User: The target is the transcription regulator PadR N-terminal domain-containing protein from Lactobacillales.

Target sequence: MNNSQLLKGTLEGCVLAILNTKEVYGYELVYLLRQKGFNQVVGGTIYPLLQKLERQGCVTSIKRPSEDGPDRKYYTLTAKGQQQLAQFDKEWQTLTTIVADLLHTNQEEQE

Starting minibinder: DEEDLSEETIEKTVEIAADEFAGPLARAKREGPEAFERAVEEIAEFLGPEVSERFAEVYRRRFLQ

The predicted pose of the binder on its target:
């Protein structure tokens, strides 16, 4: 499995987490992800991810007026999306505990 | 893979992004052609290589008329 597949799964969970607390449009979402440490994420990754999540019913969008242009699509989390976020949170905690234990054991064997 | 980019997904992405940047691009166009080209390049870098060529096609239709 390459790094891009792992990143995509983790990134999706992080997107759901942001949308659980904020209503944002695509540019803002990329900006927030970069501020959190996803420095290399680009719109070409995030906009398709939002489209996928919308098709799956995990997010919904509304159009809001923009001062100098067409309406923008703003995204929020649905009830289904909230359930998926809760599942991601549980799986992430399990995974991180397993990985940390294995890395801690490996470190002790080297010493 | 069901997450791989289709042509439809790329085109929708470009259209959504073009709407988001329409205001900033209109302001840059009023400032002059150099400012407009800088704004287009910044948006292309933001979008990344996979979609930036298609964004450039859309901006020519929408903003160079």
């Amino acid at each position: 499995m390459n790094n891009s597949q792992l990143l995509k799964g983790t990134l999706e969970g992080c997107v759901l987490a942001i949308l659980n607390t904020k209503e944002v449009y695509g540019y803002e979402l990329v900006y927030l992800l970069r501020q959190k440490g996803f420095n290399q994420v680009v719109g070409g990754t995030i906009y398709p991810l939002l489209q996928k999540l919308e098709r799956q019913g995990c997010v919904t969008s509304i159009k809001r007026p923009s001062e100098d242009g067409p309406d923008r699509k703003y995204y929020t989390l649905t009830a289904k999306g909230q359930q998926q976020l809760a599942q991601f949170d549980k799986e992430w905690q399990t995974l991180t505990t397993i990985v940390a234990d294995l890395l801690h054991t490996n470190q002790e064997e080297q010493e | 893979d069901e997450e791989d980019l289709s042509e439809e997904t790329i085109e929708k992405t470009v259209e959504i992004a073009a709407d988001e940047f329409a205001g900033p691009l209109a302001r840059a166009k009023r400032e002059g052609p150099e400012a407009f080209e800088r704004a287009v390049e910044e948006i292309a870098e933001f979008l990344g290589p996979e979609v930036s060529e298609r964004f450039a096609e859309v901006y020519r239709r929408r903003f160079l008329q």

Reply: All structures and binding effects here are computed predictions, not measurements.

User: Sort the binder variant with Glu20→Tyr, Glu45→Tyr and Phe46→Ala into one of three bins: stronger binder, weaker binder, or no change.

Reply: Much weaker binder, by prediction, with no reliable bound structure. In the parent sequence, Glu20 in helix 1 hydrogen-bonds to the target's Tyr47 and the backbone of Gly26 and Tyr27. Phe46 in helix 2 lies against the target's Tyr27, Val30, Gly43 and Tyr47, while Glu45 only grazes its Val42. Losing a carboxylate and a well-packed ring together probably removes the main anchors.

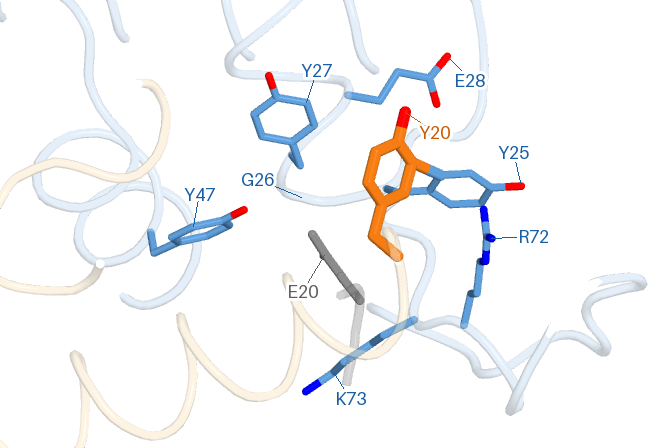
Glu20→Tyr near target Tyr25, Tyr27 and Tyr47, with the old side chain gray, the new one orange and target residues blue. The close-ups each come from a single predicted structure, whose polar contacts are dashed; the text goes by what most predictions agree on, which may be fewer bonds.

User: Any binding benefit from Glu20→His with Gly23→Gln?

Reply: None, the pair is a predicted liability. His20 hydrogen-bonds to the target's Tyr25 but loses the glutamate's bonds, including those to the Gly26 and Tyr27 backbone. Gln23, also in helix 1, rests on the target's Asp68, whose salt bridge with binder Arg27 disappears. Binder Asp19 gains bonds to target Arg72 and Lys73, but these apparently don't compensate.

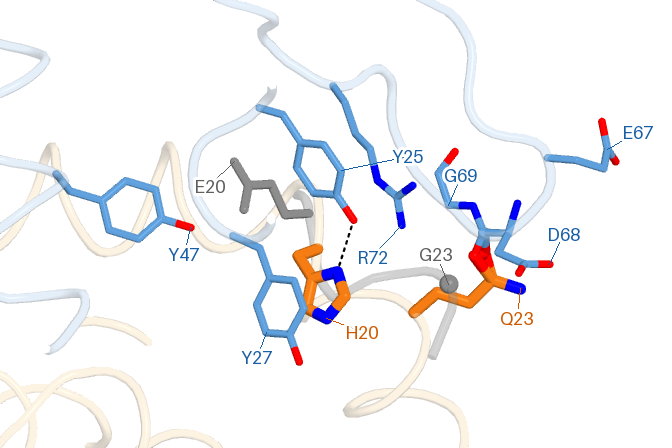
Glu20→His and Gly23→Gln with target Tyr25, Tyr27, Asp68 and Arg72.

User: How would Phe46→Glu with Leu47→Lys change the interaction with the target?

Reply: It is expected to weaken it greatly, and no dependable complex emerges. Both original side chains pack against the target's Tyr47, and their backbones hydrogen-bond to its Gly43 and Gly44. Charged groups are costly to strip of water, so they probably suit this close, largely nonpolar contact poorly.

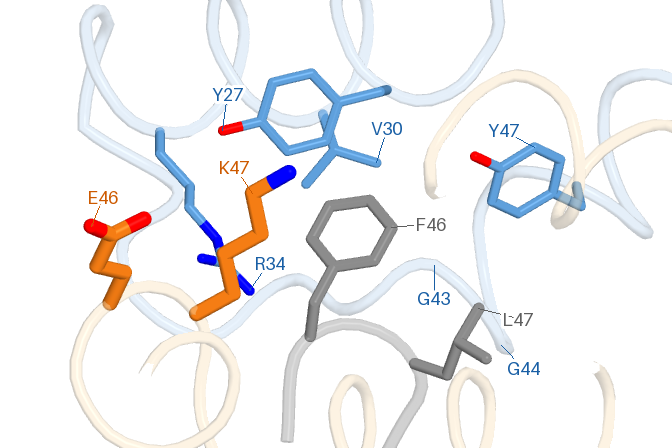
Phe46→Glu and Leu47→Lys, overlaid on the parent's pose, near target Tyr27, Gly43, Gly44 and Tyr47.

User: How would binding shift if the binder took on Glu20→Leu, Glu45→Arg and Phe46→Met?

Reply: It would likely weaken sharply, with the binder's placement left uncertain. Leucine's side chain cannot accept the hydrogen bonds that Glu20 receives from the target, and methionine lacks the flat ring that Phe46 sets against target Tyr27 and Tyr47. Either could matter, and the effect of Arg45 can't be separated from theirs.

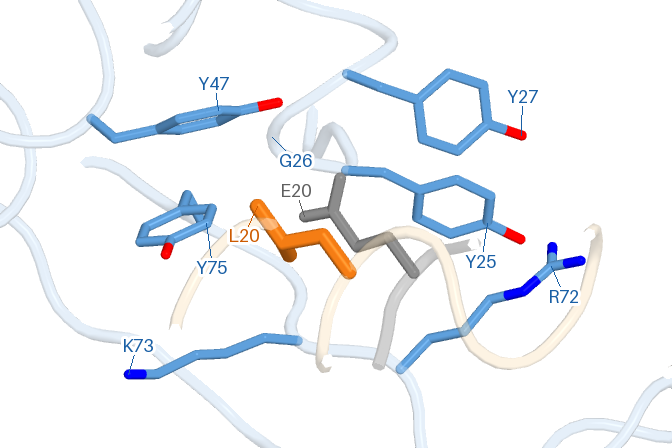
Glu20→Leu among target Tyr25, Gly26, Tyr27 and Tyr47.

User: Which bin for Asp1→His, Thr9→Leu and Leu47→Ile: stronger, weaker, or no change?

Reply: Much weaker, as modeled. Binder position 1 has no lasting target contact either way. In helix 1, Thr9 lies on the target's Pro48, whereas Leu9 meets its Gln51. Ile47 keeps the backbone bond to target Gly44 but packs on Gly43 instead of Tyr47. Isoleucine branches closer to the backbone and may fit less well, though these modest shifts don't fully explain so large a drop.

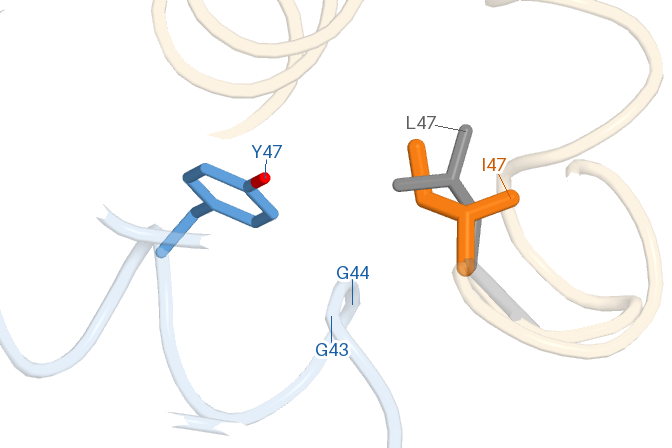
Leu47→Ile beside target Gly43, Gly44 and Tyr47.

User: Does binding gain anything from Lys12→Asp with Ala17→Ser?

Reply: No, the predictions make this helix 1 pair a liability. Lys12 rests against the target's Gln51, which the shorter aspartate scarcely reaches. Ser17 sits more closely against target Tyr47 than alanine does, yet the variant still fares worse. The lost reach may be responsible, or the lower helix-forming tendency of both new residues.

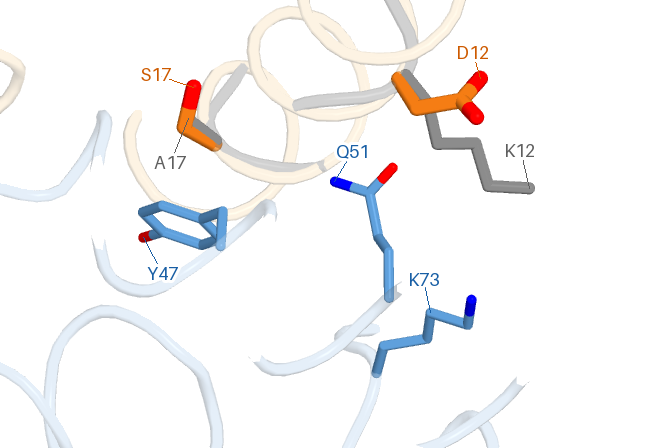
Lys12→Asp and Ala17→Ser with target Tyr47, Gln51 and Lys73.

User: What would Pro24→Ser with Leu47→Glu do to the interaction?

Reply: It would weaken it, according to the models. Binder position 24, in helix 1, makes no steady target contact as either residue. Glu47 retains the backbone bond to target Gly44 but gives up leucine's packing on Tyr47. That suggests the backbone bond alone isn't enough, although replacing the proline could also alter the binder's shape.

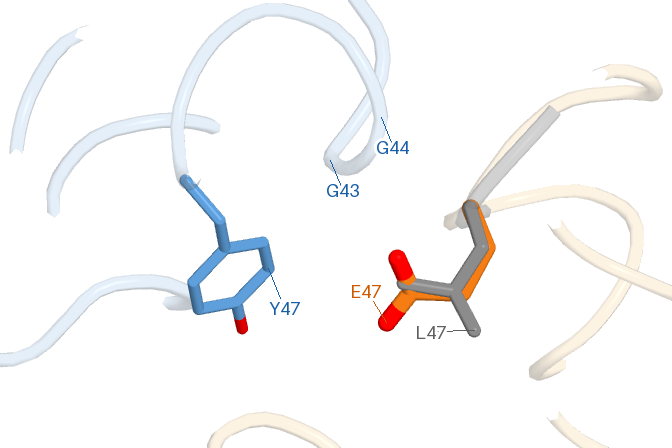
Leu47→Glu next to target Gly43, Gly44 and Tyr47.

User: Which way would binding move with Lys12→Arg, Phe46→Met and Leu47→Val?

Reply: It would likely weaken a great deal. Met46 still touches the target's Tyr27 and Val30 and reaches its Arg34, but neither Met46 nor the smaller Val47 packs on target Tyr47. Arg12 keeps contact with target Gln51 while sitting near the like charge of Lys73. Both helix 2 backbone bonds survive and binder Glu45 gains a salt bridge to target Arg34, so the lost tyrosine packing is a plausible cause.

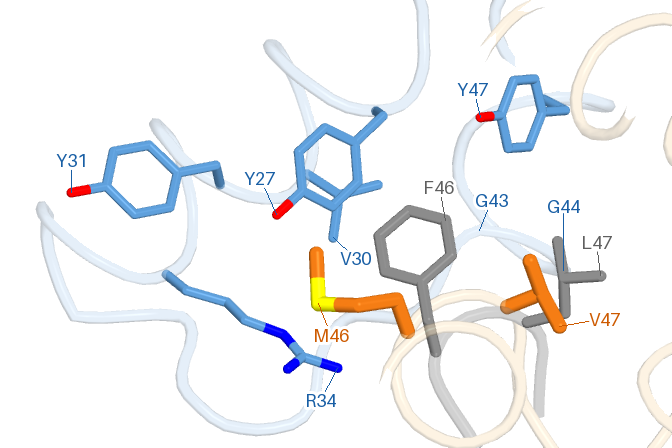
Phe46→Met and Leu47→Val with target Tyr27, Val30, Arg34 and Tyr47.

User: Sort Glu20→Trp with Phe21→Val: stronger binder, weaker binder, or no change?

Reply: A far weaker binder is predicted, without a trustworthy bound arrangement. Tryptophan is bulky and cannot reproduce the carboxylate's hydrogen bonds to the target backbone. Next door in helix 1, valine removes the ring that Phe21 lays against target Tyr27. Both substitutions may contribute.

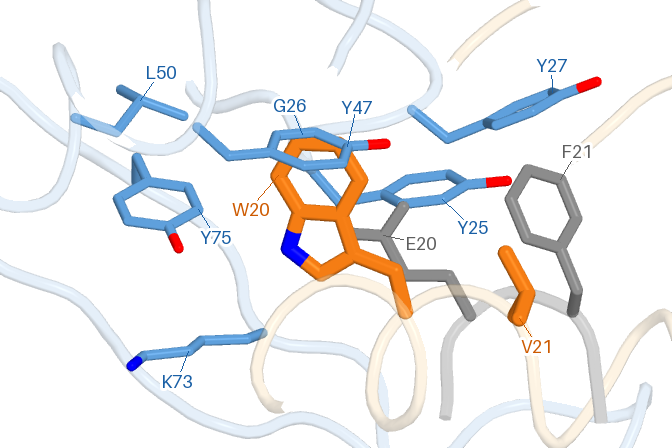
Glu20→Trp and Phe21→Val near target Tyr25, Gly26, Tyr27 and Tyr47.

User: Any benefit from Thr13→Leu, Phe21→Asp and Leu47→Ser?

Reply: None. They are a severe predicted liability, and the models settle on no convincing complex. Thr13 in helix 1 touches the target's Tyr47 and hydrogen-bonds to its Gln51, a bond leucine's side chain cannot make. The other substitutions put small polar groups where hydrophobic ones meet target Tyr27 and Tyr47, probably undermining both helices' contacts at once.

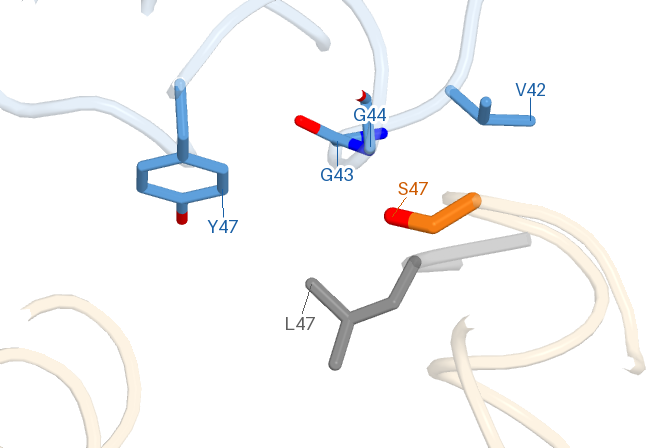
Leu47→Ser, overlaid on the parent's pose, by target Val42, Gly43, Gly44 and Tyr47.

User: How would Ile16→Met with Glu20→Asp change the interaction?

Reply: It is predicted to strengthen it, and this variant becomes the parent sequence. In helix 1, Ile16 touches the target's Tyr47 and Lys73, while the longer, flexible Met16 spans Tyr47, Leu50 and Gln51. Asp20 stops packing on target Arg72 but keeps its backbone's bond to that residue, plus the bonds to Tyr47 and the Gly26 and Tyr27 backbone.

Some contacts go, including the salt bridge from binder Arg27 to target Asp68. Keeping the carboxylate while extending hydrophobic contact plausibly outweighs that, though neither substitution can be credited alone.

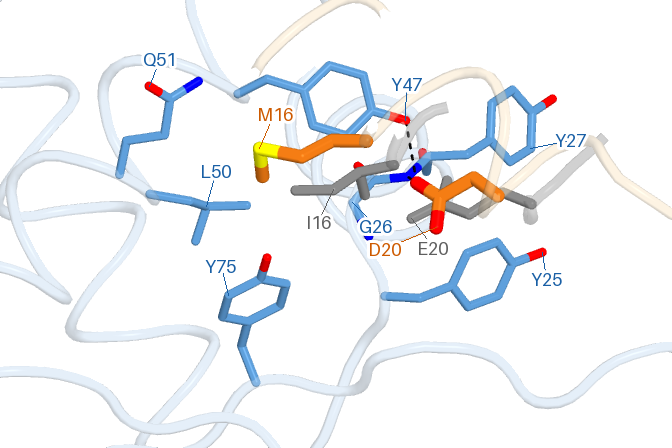
Ile16→Met and Glu20→Asp with target Gly26, Tyr27, Tyr47, Leu50 and Gln51.

User: How would binding shift if that parent took on Asp1→Ser, Ala26→Gln and Phe36→Tyr?

Reply: It would probably strengthen, so all three carry forward into the parent sequence. Gln26 in helix 1 just brushes the target's Pro70, with which alanine has no steady contact. Binder position 1 at the tip and position 36 in helix 2 stay off the target before and after. The contacts don't explain this gain.

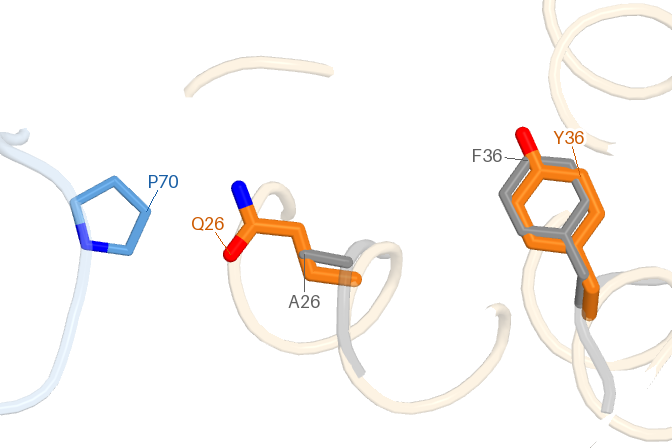
Ala26→Gln and Phe36→Tyr, shown with target Pro70.

User: Which bin takes Glu3→Pro with Arg62→Lys: stronger, weaker, or no change?

Reply: Weaker, by prediction. Glu3, in the binder's opening loop, lightly touches the target's Lys8, and proline loses that contact. Binder position 62 in helix 3 stays clear of the target. Removing a negative charge near a lysine or stiffening the loop could hurt, but so faint a contact is thin evidence.

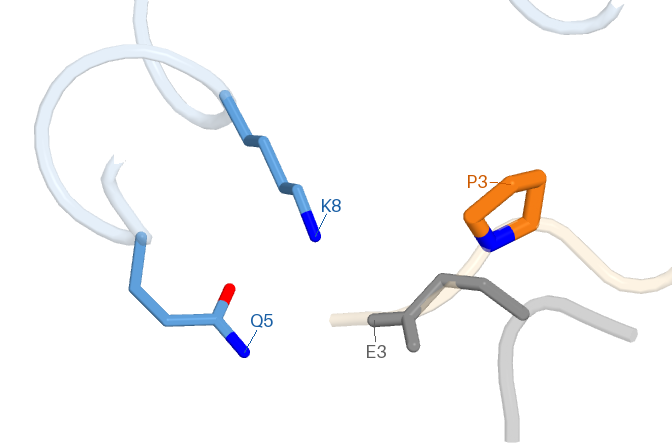
Glu3→Pro near target Gln5 and Lys8.

User: Is there a binding benefit from Glu11→Asp, Glu45→Asp and Tyr59→Met?

Reply: No benefit and no harm are expected, and the parent sequence stays. These binder positions, in helices 1, 2 and 3 respectively, have no steady target contact before or after. Both acidic substitutions also preserve charge, which may help explain the tolerance.

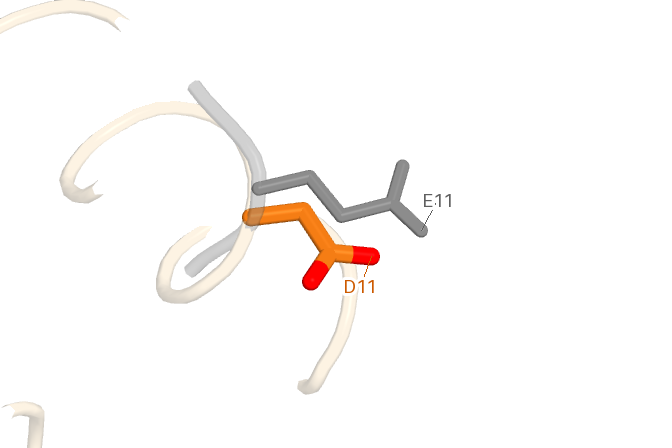
Glu11→Asp, with no target residue close enough to draw.

User: How would Glu11→Asp, Tyr59→Met and Arg62→Lys alter the interaction?

Reply: They likely wouldn't change it, and none is kept. None touches the target steadily, and a new hydrogen bond from binder Arg27 to the backbone of target Asp68 brings no clear gain. Since Lys62 is tolerated here, Glu3→Pro looks the likelier cause of the earlier decline.

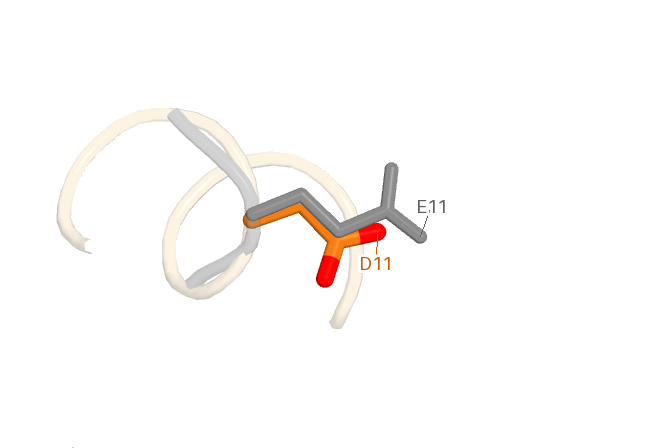
Glu11→Asp, with no target residue near enough to appear.

User: And how would binding shift with Glu7→Asp and Glu11→Asp?

Reply: It would probably not shift, leaving the parent sequence in place. Both helix 1 side chains shorten but keep their charge, and neither engages the target in either form.

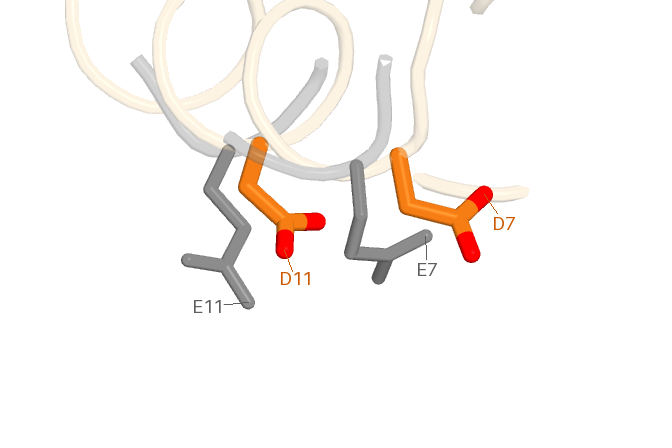
Glu7→Asp and Glu11→Asp, with no target residue within drawing range.

User: Which design is best overall?

Reply: The one carrying Asp1→Ser, Ile16→Met, Glu20→Asp, Ala26→Gln and Phe36→Tyr. It is predicted to bind far better than the starting design, with a confidently modeled interface.

Final sequence: SEEDLSEETIEKTVEMAADDFAGPLQRAKREGPEAYERAVEEIAEFLGPEVSERFAEVYRRRFLQ

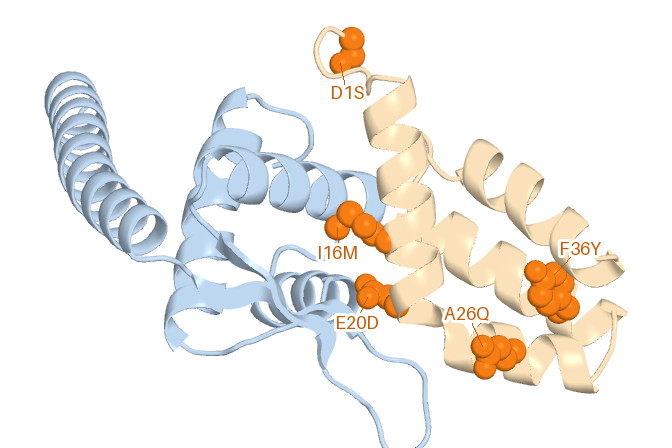
The whole final complex, with the target pale blue, the binder pale orange and side chains that differ from the start as orange spheres.

User: What does this target want from a binder?

Reply: The predictions favor a binder that surrounds the target's Tyr47. At binder position 20 they favor a carboxylate, aspartate in the best design, bonding to that tyrosine and the Gly26 and Tyr27 backbone. Flexible, hydrophobic Met16 extends the contact to target Leu50 and Gln51, and small, polar Thr13 hydrogen-bonds to Gln51. Binder Lys12 also reaches Gln51, while Leu5 and Thr9 cover target Pro48.

They also favor aromatic rings at binder positions 21 and 46 against target Tyr27, and leucine at 47 against target Tyr47, with the backbone of 46 and 47 bonding to target Gly43 and Gly44.

Avoid trading the position 20 carboxylate for a ring or a hydrophobic group, or replacing Phe21, Phe46 or Leu47 with smaller or charged residues. Even similar hydrophobic residues at 46 and 47 appear only in variants with much weaker predicted binding. Because every variant combines substitutions, these preferences remain inferences.